# Minibinder substitutions against a hemerythrin-like domain-containing protein

The target was a hemerythrin-like domain-containing protein.

Target sequence: MSTDAIVLLREDHKQIRKLFREFDKAGPGAHTTKSRIVDRIIEALTVHTYIENEVVYPEVRRLVPDLEDDILESYEEHHVADVLVMELSTMKPEDERFTAKVTVLIENVDHHIDEEENEWFPEVRKHVGRKELQDIGARMLESREKAPTSPAAPAALKKALDALTA

Starting minibinder: SDEEDRRLFREFLRAAREFAKEDPEYAKMLFVRYAREIFAHLSRTADPELLRELERMYYATYRLLEAMAEARRARRRRRR

Modelled complex:
């Protein structure tokens, strides 16, 4: 039943990359389709980076001090992705720069995923035991369940969203 | 109306800031996701000048939430 943290992260990466491929396959004039795919990318990325920032990265910093600089860079890469998402959020999909900005987001996230999977995941497995990775995995799953099933947090945010989009 | 949209958007920003005091990473995640929906809707209905105003407030609030998240990360790094 227990899946380790690295396995869970690789599964998220596979889903995110699948969405990237769907975006790449959409035709140049398929603005509605591209916008829908971008909505799905934003959802997947923001949940994934939340879990990494809140659960995974603090544990890796603690358990594998040699990866400290890599983790600090990863936080900054998440910040860059957020900025690109924010800019995309206020752009119309028909804007001539929209596809270009999504392409830059994809390239940044792909590079980030490659660095994690090829560079520091092996280092984590080298220094962190299977049971501890499973414990982190359990916390990742708990964090994911909290996010979708916590209607009270953030009740005020949801209320404002509903009022603005009615 | 633009005035009602401005008022509600300020409420959205305030709610994000208050939530971030307890859980800045979660607040930031929802803020970014919900802002996408808000701007998709407002781009169809709001005056372009209002949209620019709200964009500036959006970016300013994000920077605050990220600073709050960074501060929490620093506290969790703490050594004995």

All structures and outcomes here were computed rather than measured, so every effect on binding is a prediction.

## Aromatic residues along the binder's helices

The first candidate, Y59F, was a better predicted binder than the starting design. In the binder's third helix, Y59 had rested against target M86, and phenylalanine kept that contact while also reaching E87. Removing the hydroxyl may have let the ring settle more easily beside the nonpolar methionine. This became the working design.

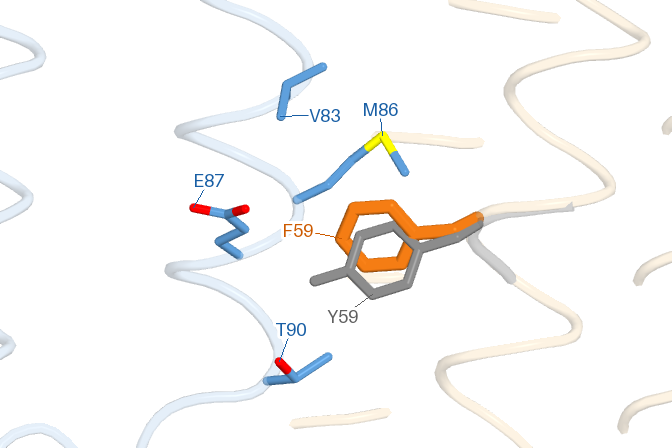
Y59F beside target V83, M86, E87 and T90, with the old side chain gray, the new one orange and target residues blue, as in all the close-ups. Here and below, any dashes link polar atoms that lie close in one sampled model; the text follows the consensus of the predictions, so the two can differ.

A16V/F19L/Y62F was computed to be strongly unfavorable and was set aside. In the binder's first helix, A16 had grazed target L157 and F19 had leaned on P154. In the third, Y62 had hydrogen-bonded to target H79 and D82 and lain against M86. The candidate could not be placed reliably on the target. Phenylalanine lacks the hydroxyl for those hydrogen bonds, a plausible cost, although the first-helix substitutions could also have been responsible.

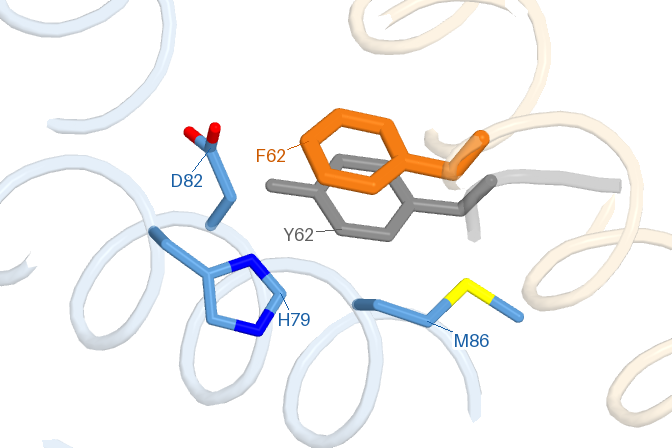
Y62F with target H79, D82 and M86.

Y26L, in the second helix, was predicted to be tolerated, with no clear gain, and was not kept. The tyrosine had touched target Y50 and K146 and hydrogen-bonded to the K146 backbone. Leucine lay against Y50 and A147, while binder D23 lost its salt bridge to K146. Nonpolar contact with Y50 was apparently enough here.

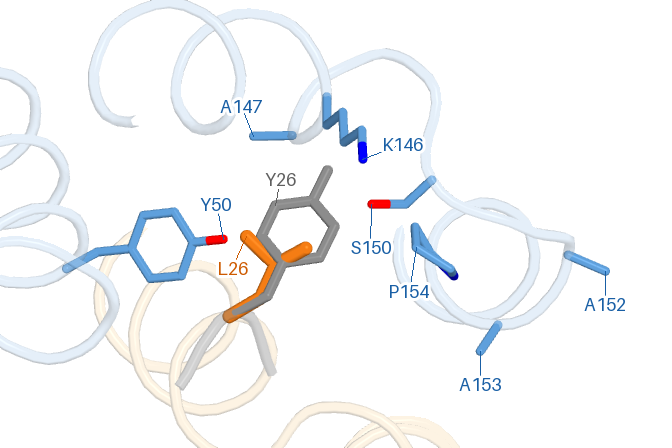
Y26L among target Y50, K146, A147 and neighboring residues.

## The surface around target T46 and Y50

M29A gave a much poorer predicted binder and was dropped. From the second helix, M29 had extended across target T46, V47, Y50 and P148. With alanine, no dependable binding arrangement emerged. A methyl group probably left bare a surface that the long, flexible methionine had covered.

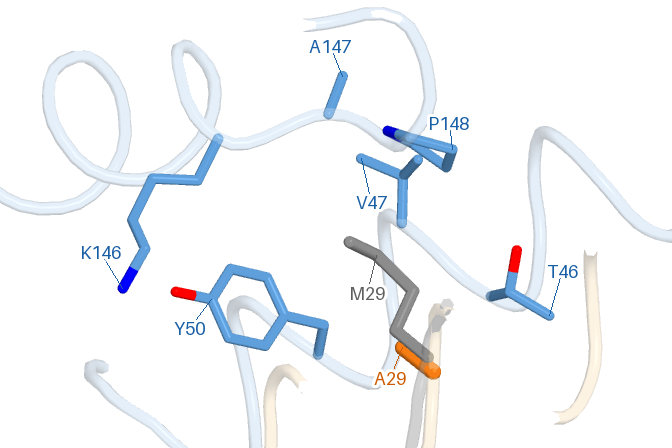
M29A, laid onto the working design's pose, with target T46, V47, Y50 and P148.

The candidate M29I/F39Y/R76H was predicted to be severely damaging and was also rejected. The shorter, branched isoleucine retained target T46, Y50 and P148 but missed V47. Binder Y39, in the second helix, met target T90 as phenylalanine had.

In the third helix, R76 had formed a salt bridge and a backbone hydrogen bond with target E54 and rested on P58, though near the like-charged R139. Histidine only brushed E54 and P58. Elsewhere, binder R33, E55 and F59 lost contacts, Y26 and V32 gained others, and E25 approached the similarly acidic target E54. Reduced reach at positions 29 and 76 may have mattered, but the effects could not be separated.

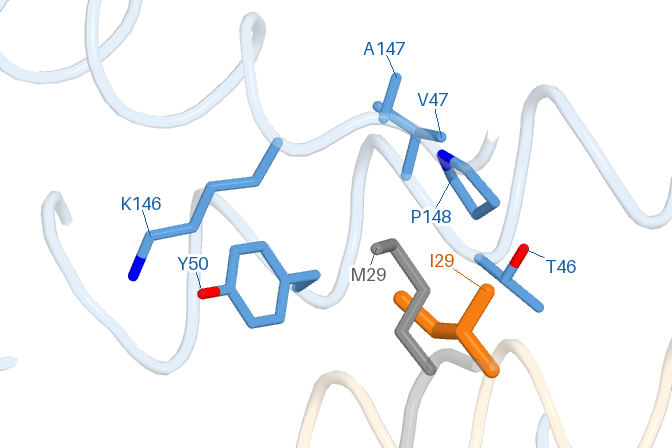
M29I with target T46, V47, Y50 and P148.

## The binder's outer helices

F9M/Y62D/R77F was a far poorer predicted binder and went no further. Binder F9, in the first helix, had made only glancing contact with target L164. R77, late in the third helix, had lain against target R61 and paired with E68. The modeling gave no trustworthy position for this candidate. Replacing Y62 with aspartate would remove the ring against target M86 and bring negative charge toward D82, a reasonable but unisolated explanation.

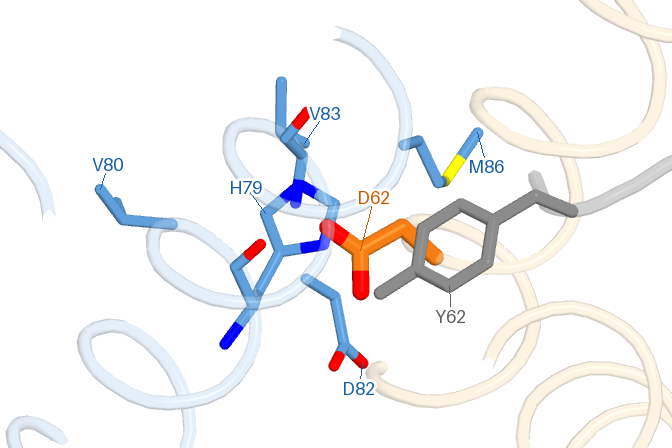
Y62D, laid onto the working design's pose, with target H79, D82 and M86.

F19Y left predicted binding essentially unchanged and was not adopted. Either ring rested on target P154, a common pairing of aromatic side chains with proline, and the hydroxyl added no evident interaction.

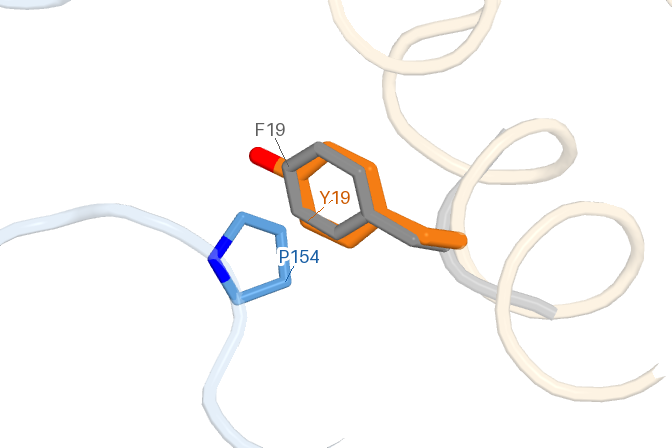
F19Y beside target P154.

E11D/F39L/R76N was computed to be unfavorable, so the working design stood. Neither acid at first-helix position 11 made steady contact with the target, and L39 still met target T90. The short, neutral N76 gave up the arginine's interactions with E54 and P58. Binder R36 also lost a hydrogen bond to the target L88 backbone, and R77 lost contact with R61. As with histidine, losing the pairing with E54 was a likely cost, but both candidates also altered position 39.

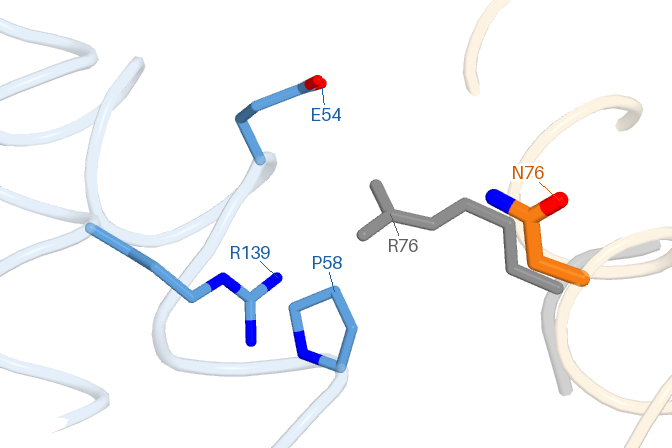
R76N with target E54, P58 and R139.

R77A was predicted to be advantageous and became the new working design. The arginine had formed a salt bridge with target E68, but it also held a positive charge against target R61. Alanine only skimmed R61. Relief of that repulsion may have outweighed the lost salt bridge. Any such benefit from the earlier R77F could have been masked by its accompanying substitutions.

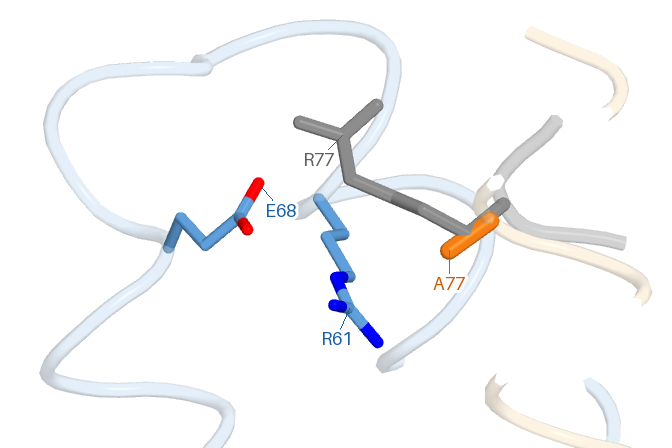
R77A with target R61 and E68.

## Position 29 and the target's C-terminal helix

Applied to this working design, M29A was again computed to be highly unfavorable and was discarded. Methionine had covered target T46, V47 and Y50, whereas the alanine candidate had no credible placement. The repeat supported a need for nonpolar bulk at this position.

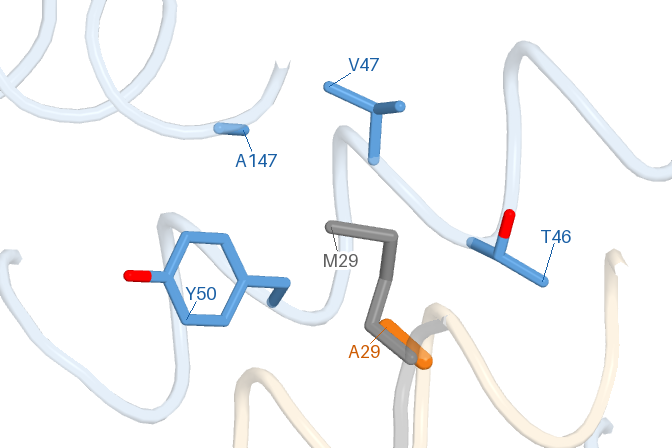
M29A, laid onto the updated working design's pose, with target T46, V47, Y50 and A147.

L8M/Y34V/R80W was predicted to be very damaging and was not retained. Binder L8, in the first helix, had contacted target A163 and L164, and Y34, in the second, had spanned L157, K158 and L161. The terminal R80 had paired with target E68. No reliable complex was obtained, leaving the cause uncertain. Valine might have covered the leucines poorly, and it favors helices less than many residues do.

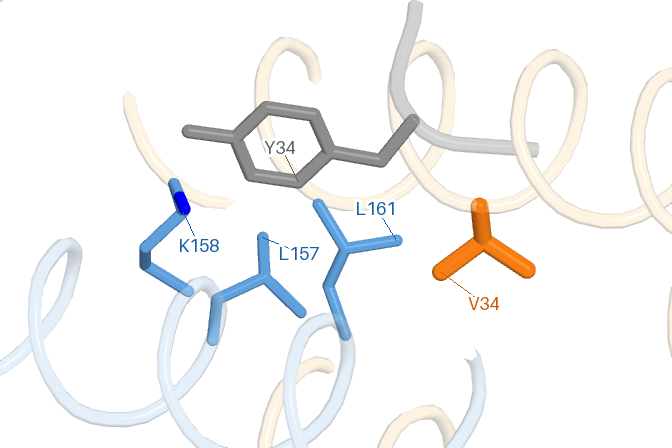
Y34V, laid onto the working design's pose, with target L157, K158 and L161.

F12Y/Y34H/R80Q produced a better predicted binder and was carried forward as the working design. In the first helix, F12 had touched target L157 and A160, and tyrosine extended this to L161 and L164. H34 kept L157 and L161 but released K158. Q80 exchanged the E68 salt bridge for a hydrogen bond to the target P58 backbone and contact with R62.

Binder V32 also gained target D82 and M86, and R36 lay closer against D39, while F19, M29 and E37 lost contact with target A153, V47 and L161, respectively. Fuller coverage of the leucines or a neutral residue near target R62 could have helped, but no substitution was tested alone.

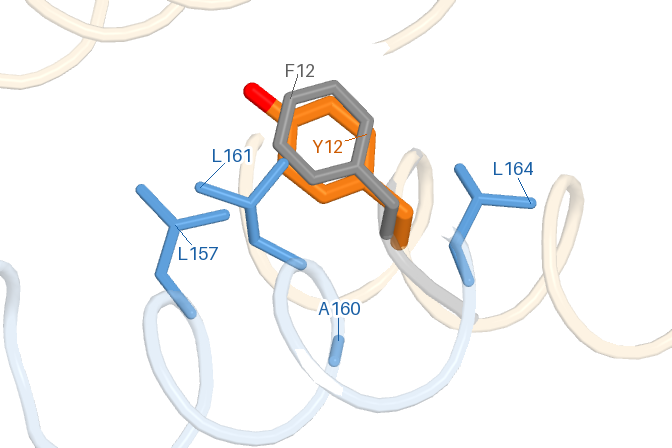
F12Y with target L157, A160, L161 and L164.

## The flanks of the interface

K28R, in the second helix, was computed to be neutral and was not kept. Both side chains formed a salt bridge with target D82, suggesting that either positive group served. Binder E66 moved away from the like-charged D82 and A77 lost contact with target R61, with no net effect.

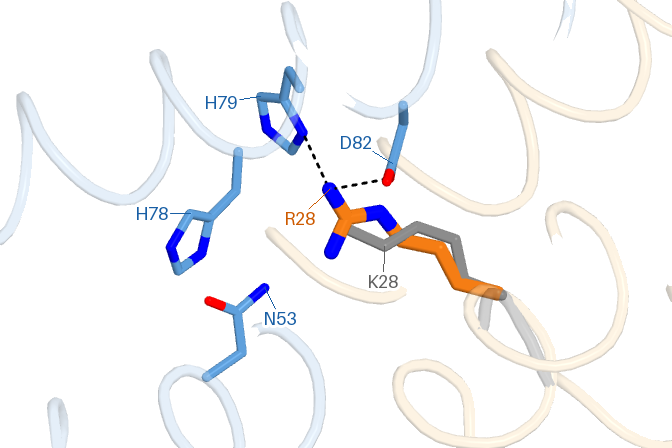
K28R with target N53, H78, H79 and D82.

Tried on the current working design, F19Y was once more predicted to be tolerated without benefit, and phenylalanine stayed. Tyrosine touched target A153 as well as P154, but the extra contact apparently added little.

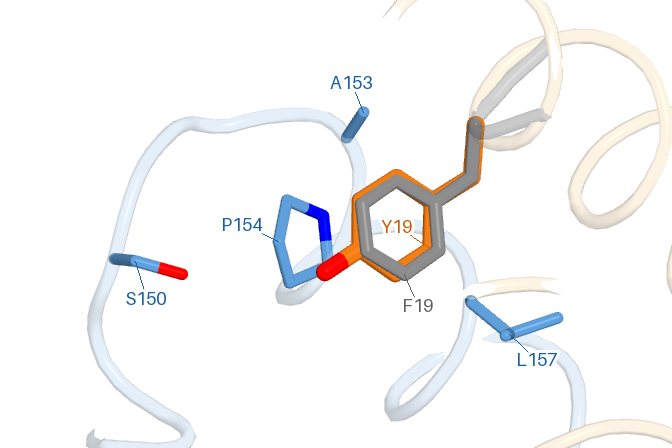
F19Y with target S150, A153, P154 and L157.

The candidate A77V was neither a better nor a poorer predicted binder and was left out. Valine met target R61 as alanine did, and binder F19 picked up target A153. Either small, uncharged side chain seemed to suit this position.

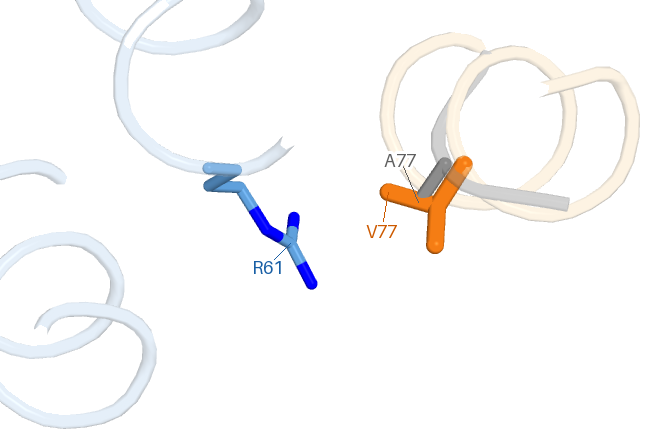
A77V beside target R61.

## The complex as a whole

The best design carried F12Y/Y34H/Y59F/R77A/R80Q. It was a far better predicted binder than the starting design, and its interface was modeled with confidence.

Final sequence: SDEEDRRLFREYLRAAREFAKEDPEYAKMLFVRHAREIFAHLSRTADPELLRELERMYFATYRLLEAMAEARRARRARRQ

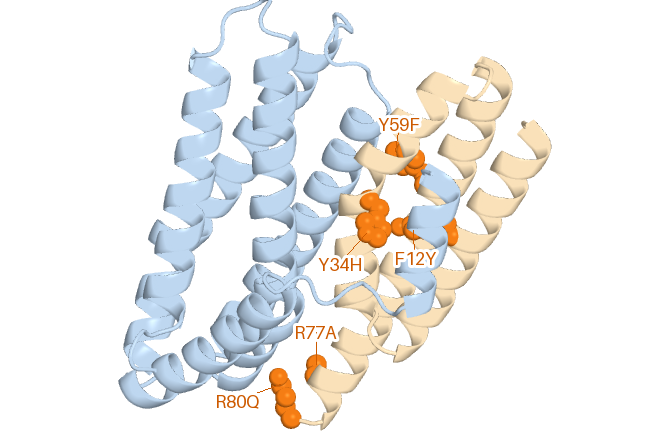
The whole final complex, with the target pale blue, the binder pale orange and side chains that differ from the start as orange spheres.

The predictions favored a long nonpolar side chain at binder position 29, with methionine covering target T46 and Y50. They also favored phenylalanine at 59 against M86 and E87, and a small neutral residue at 77 beside R61. Binder Y12 and H34, favored together with Q80, joined L8 and I38 along the target's leucine-rich C-terminal helix.

On less direct evidence, the predictions favored keeping binder Y62 for target H79 and D82, and R76 for E54. Binder E25 and R36 made polar contacts with target N53 and D39, respectively, but were never varied. There was latitude for either aromatic residue tried at 19, tyrosine or leucine at 26, and lysine or arginine at 28. The models argued most clearly against cutting M29 back to alanine, and also against arginine at 77 beside target R61 and combinations that replaced Y62 or R76.